Mutating a minibinder against the bacterial repressor NadR

This site on the bacterial transcription repressor NadR posed a mixed chemical problem: a strand with exposed backbone groups lay among hydrophobic and charged side chains. A partner had to cover nonpolar surface without cutting polar groups off from hydrogen bonds. All structures and binding effects described here were computed, not measured experimentally.

Target sequence: MNTQQRRNKILELLKSCKEPMSGSELAKIFNVTRQVIVQDIAILRAAGNNIIATAQGYMVQGTMLPYTKQIAVRHDADLTREELLTFVECGCKVIDVIVEHPIYGELRGMLMLSTSEDVENFLNAVKEHRASLLSQLTDGVHIHTIEAINLDCINKAEKLLKEKGMLLE

Starting minibinder, 71 residues: GDDDADLRFSATFYIRRDDDTGDLTQDIEVTVRRDGKEVTEPGILLLKDATPDTIELALAINRERAIEALN

The predicted pose of the binder on its target:
């Protein structure tokens, strides 16, 4: 199997799999090193494929839910759990966090949070690695890209965030 | 143009799990755009114990690298 054939099959496998796949899994399947897989992924992304790395492995970033919206919020970091839970409990998927840095422009962190378990896993990982949230660079102002199966999910989340004093309009 | 006002830098941060160690790592992908021309490069991973200051240092380093690649 040549390099181009391997890259094509990696992409097809990631598109067909509902769950993320680790670099080790891909390396084993294709009988190559993990370093080769990392390079293959980088080349596939440079070619325009929406492959993202997550804590669970590589996946194709999907916009499979029909409704999407960017929602601007502001709050202190200690309210992050409450904010993220509000989205997912309303049926919204949190795709990312985006901050507009005055010097460095758009900074985007990929989240892909669909459930309360996803939110808790993300927050635990941040805490364990003592990582700062991107919103801390911009005094708590940030944007989320949200997906949902219908607009009512998004509207409900926005209403709750407004009632909590977090929503920027 | 070569005006700094037309230069747009952006970065995307990904959290990735290392299968051998089980540790979480963070990757950066950086993009610089000017006059419809765009360069996207893998960034330097500096952020294991990220603070606002270390994140901004990593951004500064990667911005300079991406500008050089664009030029």
């Amino acid at each position: 199997m040549n390099t181009q054939q391997r890259r094509n099959k990696i992409l097809e496998l990631l598109k067909s799999c509902k769950e993320p796949m680790s670099g080790s899994e891909l390396a084993k399947i294709f009988n190559v090193t993990r370093q080769v897989i990392v390079q293959d992924i980088a080349i596939l992304r440079a070619a325009g494929n929406n492959i993202i790395a997550t804590a669970q492995g590589y996946m194709v970033q999907g916009t499979m839910l029909p409704y999407t919206k960017q929602i601007a919020v502001r709050h202190d970091a200690d309210l992050t759990r409450e904010e993220l839970l509000t989205f997912v409990e309303c049926g919204c998927k949190v795709i990312d966090v985006i901050v507009e840095h005055p010097i460095y422009g758009e900074l985007r962190g990929m989240l892909m949070l669909s459930t309360s378990e996803d939110v808790e896993n993300f927050l635990n990982a941040v805490k364990e690695h003592r990582a700062s949230l991107l919103s801390q660079l911009t005094d708590g102002v940030h944007i989320h890209t949200i997906e949902a199966i219908n607009l009512d999910c998004i509207n409900k989340a926005e209403k709750l965030l407004k009632e909590k004093g977090m929503l920027l309009e | 143009g070569d005006d700094d006002a037309d230069l747009r830098f952006s970065a995307t941060f990904y959290i990735r799990r290392d299968d051998d160690t089980g540790d979480l790592t963070q990757d950066i992908e950086v993009t610089v755009r000017r006059d419809g021309k765009e360069v996207t490069e893998p960034g330097i991973l500096l952020l294991k114990d990220a603070t606002p200051d270390t994140i901004e240092l990593a951004l500064a380093i990667n911005r300079e690298r991406a500008i050089e690649a664009l030029n």

Each mutant was made from, and compared with, the best design so far, called the reference. All mutations were in the binder, and they were carried forward only where stated.

1. F9Y added a hydroxyl to Phe9, which lay in the binder's first strand against target Tyr104. The modelled interface deteriorated. Tyr9 kept that contact and formed a backbone hydrogen bond with target Glu106, but binder Leu24 lost its hydrogen bond to target His129, possibly offsetting the gain.

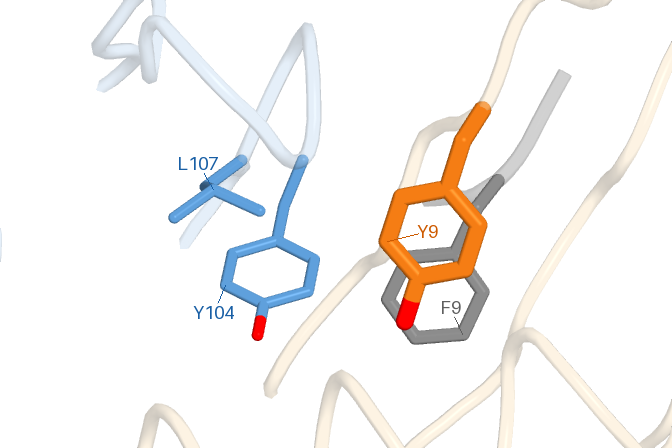
F9Y beside target Tyr104 and Leu107, with the old side chain gray, the new one orange and target residues blue. Each close-up shows one of several predicted models, with close polar atoms joined by dashes; the text counts only contacts that most of the models share.

2. I55V and E56F altered the second helix, where Ile55 grazed target Ser132 and Leu137, and Glu56 hydrogen-bonded to target His101 and touched Tyr104. The pair was predicted to weaken binding greatly. No reliable binding arrangement emerged. Phenylalanine could not supply glutamate's hydrogen bond, a plausible cause, although neither mutation was tested alone.

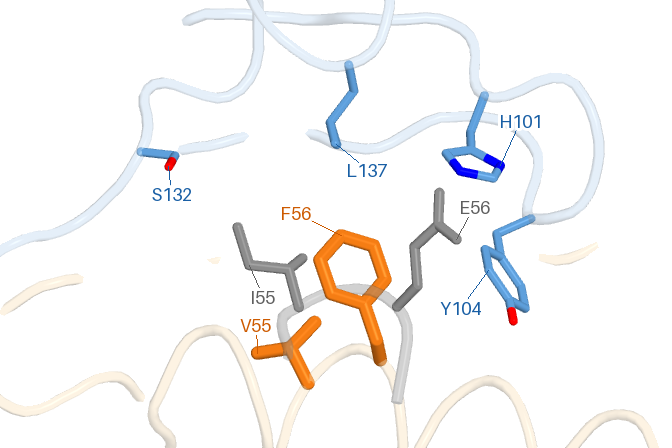
I55V and E56F with target His101, Tyr104, Ser132 and Leu137.

3. D18E lengthened first-strand Asp18, which had no lasting target contact, and A50I enlarged a loop alanine that touched target Ala131 and hydrogen-bonded to Ser132 through its backbone. Predicted binding weakened. Ile50 kept those interactions, while Glu18 gained a hydrogen bond to target Ser24 and a salt bridge with Arg34. The contacts did not explain the decline.

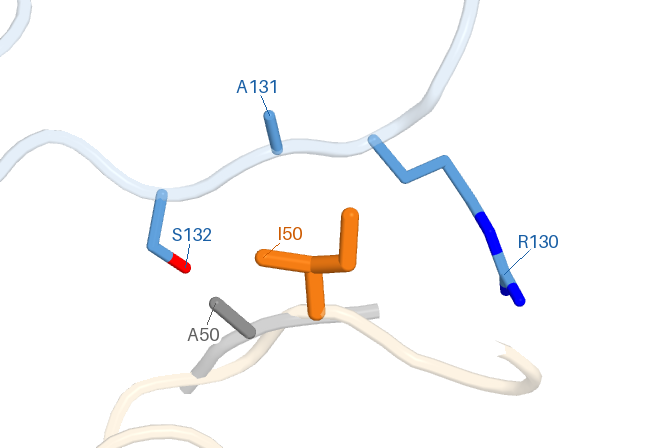
A50I near target Arg130, Ala131 and Ser132.

4. R63A shortened a second-helix arginine that rested against target Tyr104. The modelled interface improved, and this mutant became the reference. Ala63 still reached Tyr104, although binder Ala60 loosened from it and binder Leu24 and Ala50 each lost a hydrogen bond. A methyl group may have provided the useful contact without the cost of confining a flexible, charged chain.

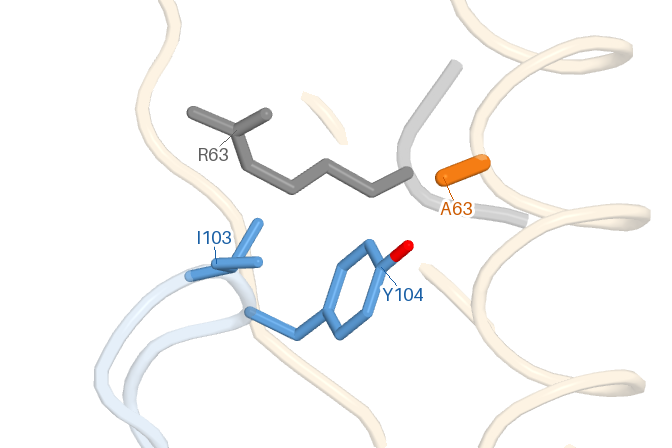
R63A alongside target Ile103 and Tyr104.

5. F13D put a carboxylate in the first strand, where Phe13 nestled against target Leu107 and Leu134 and paired its backbone with Arg108 and Met110. The modelled interface deteriorated severely, and the binder could not be placed with confidence. Losing the ring and pressing a charge against leucines were probably both costly.

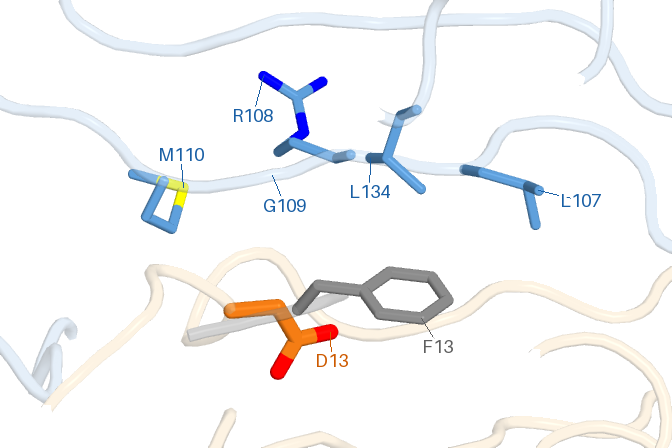
F13D laid onto the reference pose, with target Leu107, Arg108, Met110 and Leu134.

6. F13L and Y14E replaced neighbouring aromatics: Phe13, beside target Leu107 and Leu134, and Tyr14, which contacted target Arg45, Ile52 and Met110. A large weakening of binding was predicted. Leu13 kept the backbone pairing and Leu134 but lost Leu107, and Glu14 retained only Met110. Reduced nonpolar coverage at either position could have been responsible.

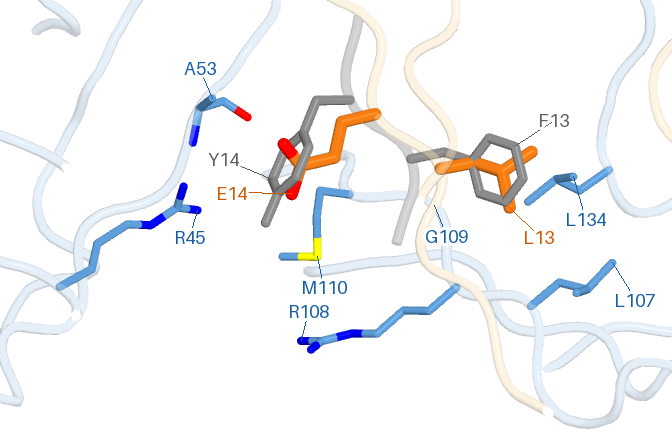
F13L and Y14E among target Arg45, Ala53, Leu107, Met110 and Leu134.

7. L47I moved the branch point of a loop leucine that leaned on target His129 and Ala131. The mutation was predicted to weaken binding. Ile47 retained only His129, suggesting that shape mattered here even when size and hydrophobicity were conserved.

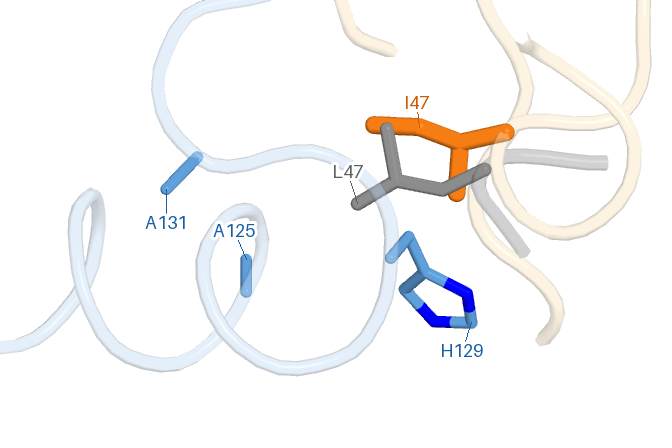
L47I with target Ala125, His129 and Ala131.

8. T12W and A60L enlarged first-strand Thr12, which touched target Met110, and second-helix Ala60, which just brushed target Tyr104. The interface deteriorated in the model. Trp12 reached target Arg108 as well as Met110, while Leu60 remained peripheral. Binder Phe13 and Asp19 also gained interactions, but binder Ser10 lost target Glu106. These changes offered no clear explanation.

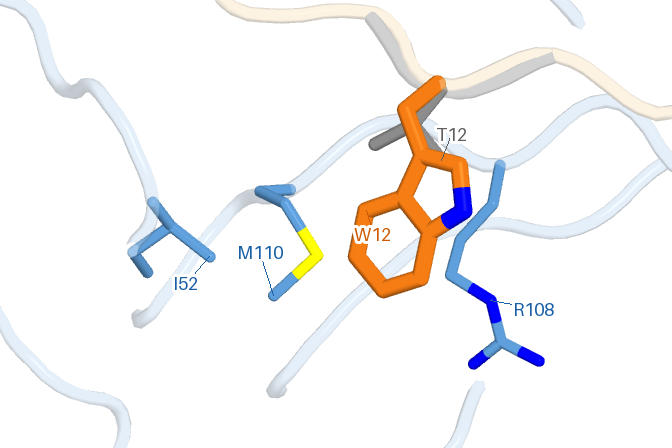
T12W near target Ile52, Arg108 and Met110.

9. T12N and F13L changed the threonine beside target Met110 and the ring against target Leu107 and Leu134. Computed binding weakened. Asn12 only skimmed target Arg108, and Leu13 kept its backbone hydrogen bonds but lost both leucines. Binder Arg17 gained target Ala55, whereas binder Ser10 lost Glu106. Strand pairing apparently could not substitute for side-chain fit.

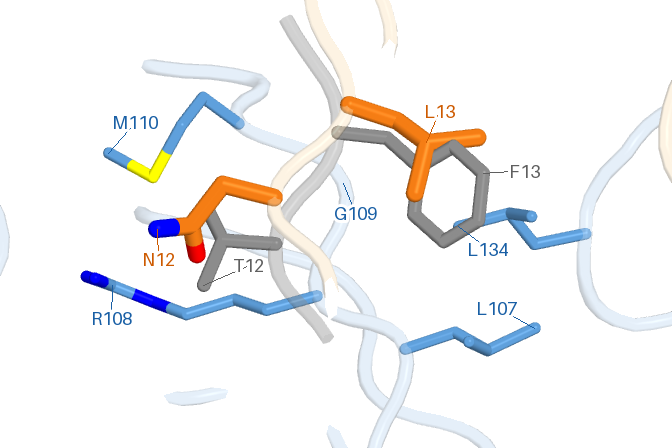
T12N and F13L opposite target Leu107, Arg108, Met110 and Leu134.

10. I15E introduced a charge where first-strand Ile15 met target Phe122. The modelled interface deteriorated. Glu15 still touched the ring, but a carboxylate there probably gave up hydration without gaining a polar partner.

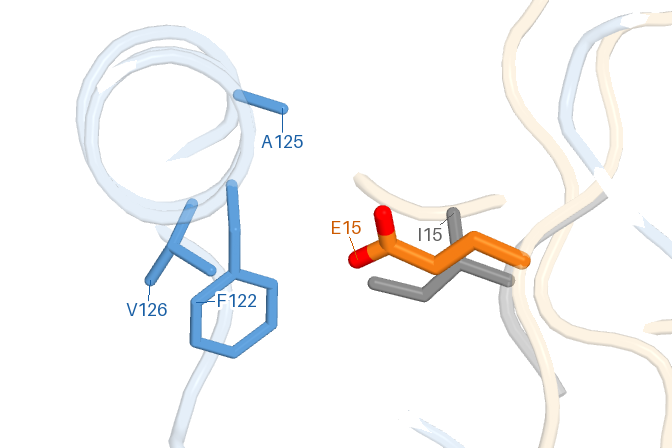
I15E beside target Phe122, Ala125 and Val126.

11. F13N replaced the ring lying against target Leu107 and Leu134 with an amide, and D20F replaced a loop aspartate salt-bridged to target Arg34. Predicted binding weakened sharply, leaving no dependable model of the complex. Each mutation plausibly mismatched its surroundings, one placing a polar group among leucines and the other a nonpolar ring beside a charge.

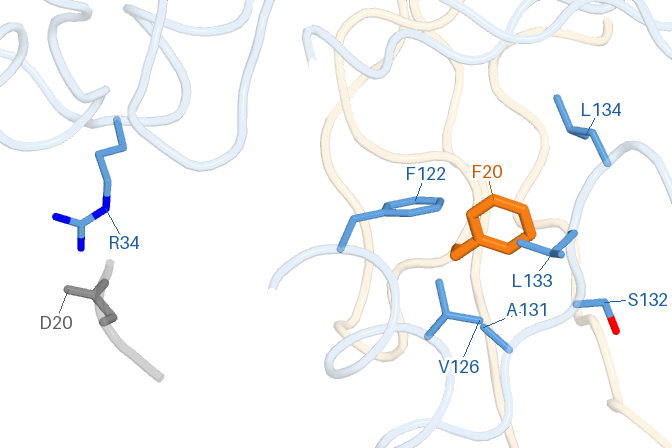
D20F laid onto the reference pose, with target residues including Arg34, Phe122 and Leu134.

12. A11V enlarged first-strand Ala11, whose backbone paired with target Glu106 and Arg108, while L59A trimmed a second-helix leucine touching target Tyr104 and Leu107. Together they were predicted to weaken binding. Val11 contacted Tyr104 and Leu107 but lost the Glu106 pairing, and Ala59 kept only Tyr104. Among other shifts, binder Arg16 approached the like-charged target Arg34. Moving bulk from helix to strand may have disturbed the strand's seating.

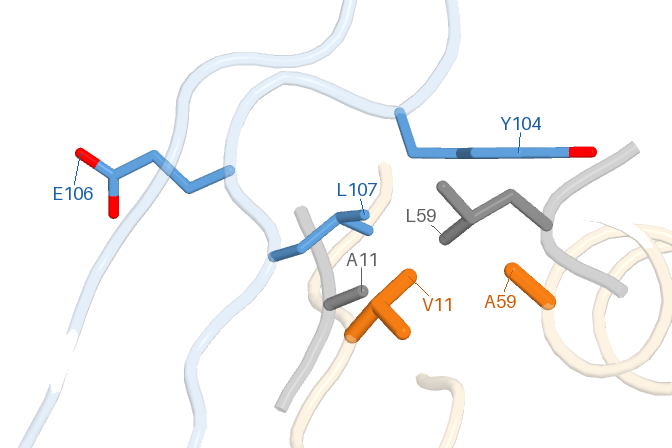
A11V and L59A with target Tyr104, Glu106 and Leu107.

13. L24S and K48W changed second-strand Leu24, which covered target Ala125 and His129, and loop residue Lys48, which also met His129. The modelled interface deteriorated markedly. Ser24 touched and backbone-bonded to His129 but lost Ala125, Trp48 hardly reached His129, and binder Leu47 lost its contacts. The nonpolar cover over this patch seemed to have loosened.

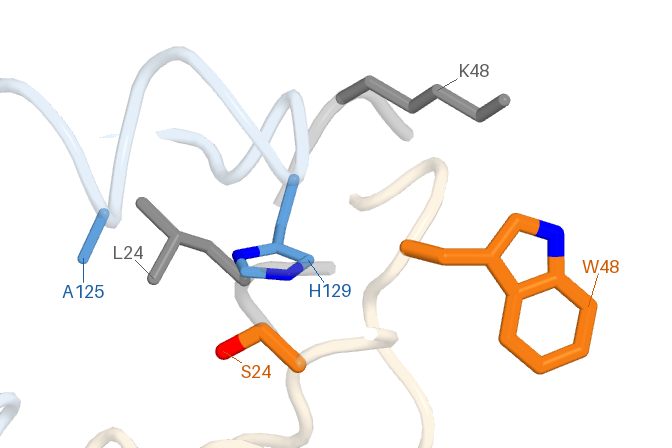
L24S and K48W near target Ala125 and His129.

14. A11Q placed a long polar side chain where Ala11 paired with the backbone of target Glu106 and Arg108. Binding was predicted to weaken greatly. Gln11 kept the pairing and touched target Leu107, and backbone hydrogen bonds appeared elsewhere. However, binder Ser10, Ile15 and Pro52 lost target Glu106, Phe122 and Leu137, respectively. Accommodating glutamine probably shifted the binder.

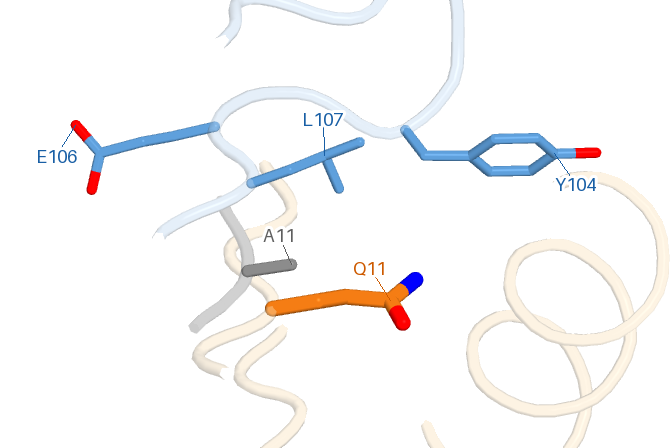
A11Q facing target Tyr104, Glu106 and Leu107.

15. A50V and E56S altered Ala50, backbone-paired with target Ser132, and Glu56, which touched and hydrogen-bonded to target His101. The modelled interface deteriorated steeply, and the binder's placement became uncertain. Serine may have been too short to reach His101, or valine may have strained the loop; the effects were not separated.

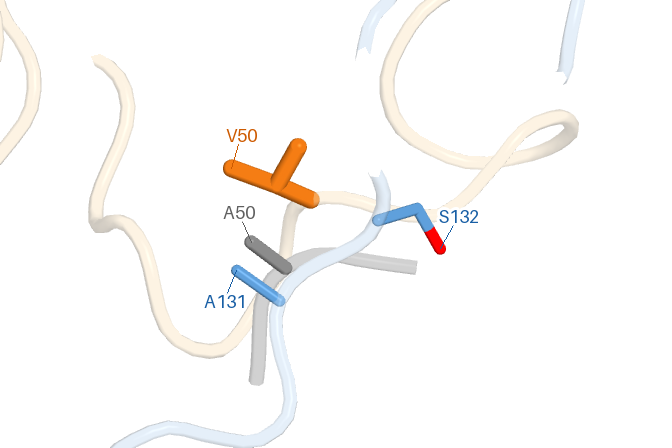
A50V beside target Ala131 and Ser132.

16. F9Y and T12L changed the first-strand residues touching target Tyr104 and Met110, respectively. The pair was predicted to strengthen binding and joined R63A in the reference. Tyr9 kept Tyr104, and Leu12 spanned target Arg108 and Met110. Binder Phe13 gained packing with Arg108 and binder Leu47 with target Ala125, although binder Ser10 lost Glu106. Leucine plausibly suited methionine and arginine's aliphatic stem. F9Y alone had been unfavourable, but before R63A, so the credit could not be assigned firmly.

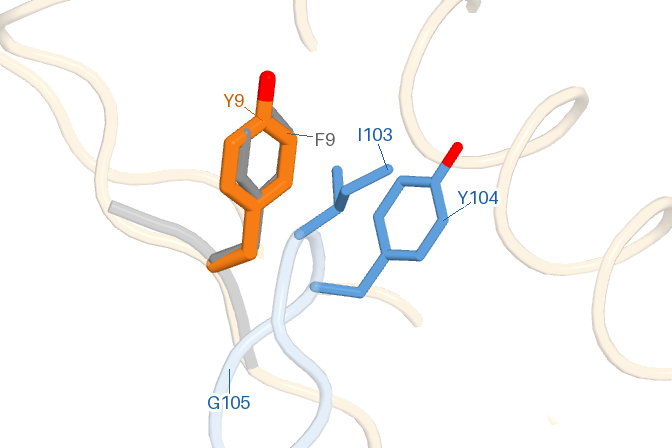
F9Y with target Ile103, Tyr104 and Gly105.

17. L12M and I15V replaced the leucine over target Arg108 and Met110 and shortened the isoleucine against target Phe122. In the model, the interface deteriorated. Met12 kept both partners, and binder Tyr14 and Glu29 gained contacts, but Val15 left Phe122 and merely grazed target Thr54 and Ala55. Losing that aromatic neighbour was a likely contributor.

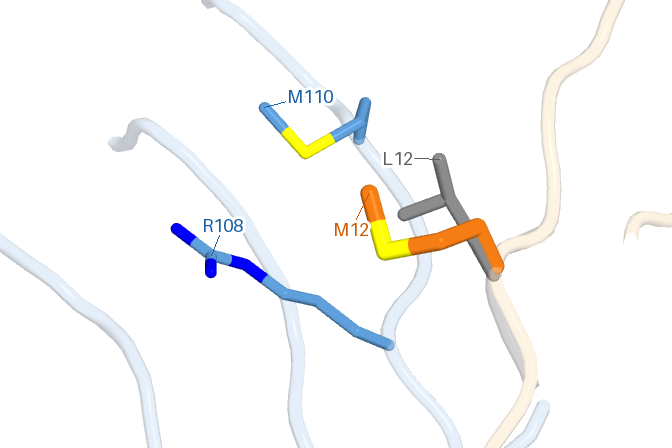
L12M near target Arg108 and Met110, with the old binder laid onto the new pose.

18. F13M and T51D changed Phe13, now against target Leu107, Arg108 and Leu134, and loop residue Thr51, in faint contact with target Ser132. Predicted binding weakened substantially. Met13 preserved the backbone pairing but only the Leu134 packing, while Asp51 stayed marginal. A flexible chain probably covered this surface less well than a flat ring.

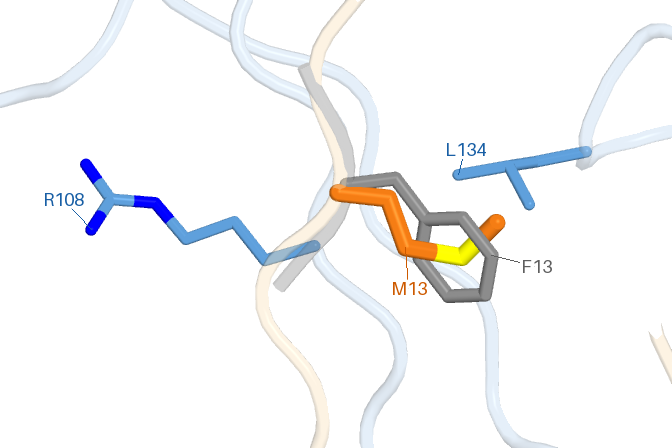
F13M with target Arg108 and Leu134, the old binder superimposed on the new pose.

19. R16A removed a first-strand arginine with no persistent target contact, and P52D replaced a second-helix proline resting on target Ser132 and Leu137. The modelled interface improved, and both mutations were kept. Asp52 retained Leu137 and hydrogen-bonded to Ser132 through backbone and side chain. Ala16 brushed target Arg34, binder Ser10 regained Glu106, and binder Tyr14 touched and hydrogen-bonded to target Tyr58. Proline lacks a backbone NH and a polar side chain, so supplying them may have helped, as may removing positive charge near Arg34.

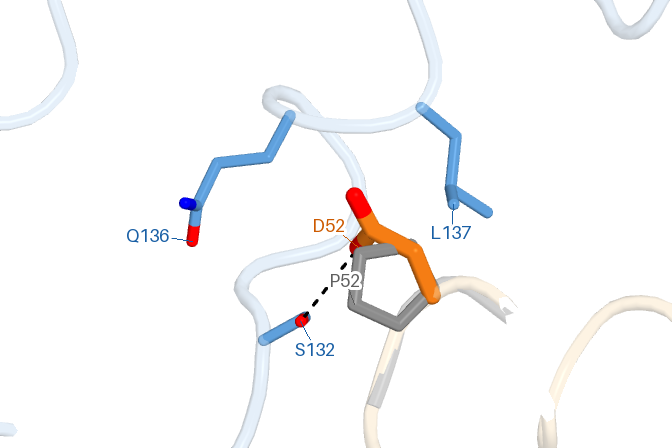
P52D beside target Ser132, Gln136 and Leu137, with the old binder laid onto the new pose.

The best design overall was mutant 19, carrying F9Y, T12L, R16A, P52D and R63A. Its interface was modelled with confidence and had improved greatly over the start.

Final sequence: GDDDADLRYSALFYIARDDDTGDLTQDIEVTVRRDGKEVTEPGILLLKDATDDTIELALAINAERAIEALN

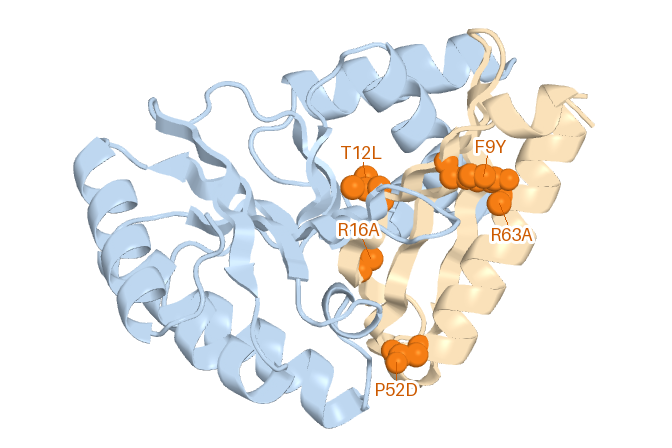
The final complex, with NadR pale blue, the binder pale orange and side chains that differ from the start as orange spheres.

The predictions favoured a binder strand whose backbone, at positions 11 and 13, paired with target Glu106, Arg108 and Met110. Along it, single mutations supported a small alanine at 11, phenylalanine at 13 against target Leu107 and Leu134, and nonpolar isoleucine at 15 against target Phe122. Tyrosine at 9 and leucine at 12 were favoured as a pair.

Around that strand, the models preferred binder Leu47 against target His129 and Ala131, and a small residue at 63 beside target Tyr104. Evidence from double mutants was less direct, but supported leucines at 24 and 59, Ala50 and Asp52 bonded to target Ser132, Glu56 bonded to target His101, and alanine at 16. In the final model, binder Asp20, Asp27 and Glu29 also formed salt bridges with target Lys28, Arg34 and Arg45, respectively.

The predictions argued against charge at binder positions 13 and 15, extra bulk at 11, and giving up the ring at 13. They favoured preserving the nonpolar fit around the paired strand, since hydrogen bonds gained elsewhere did not reliably compensate for its loss.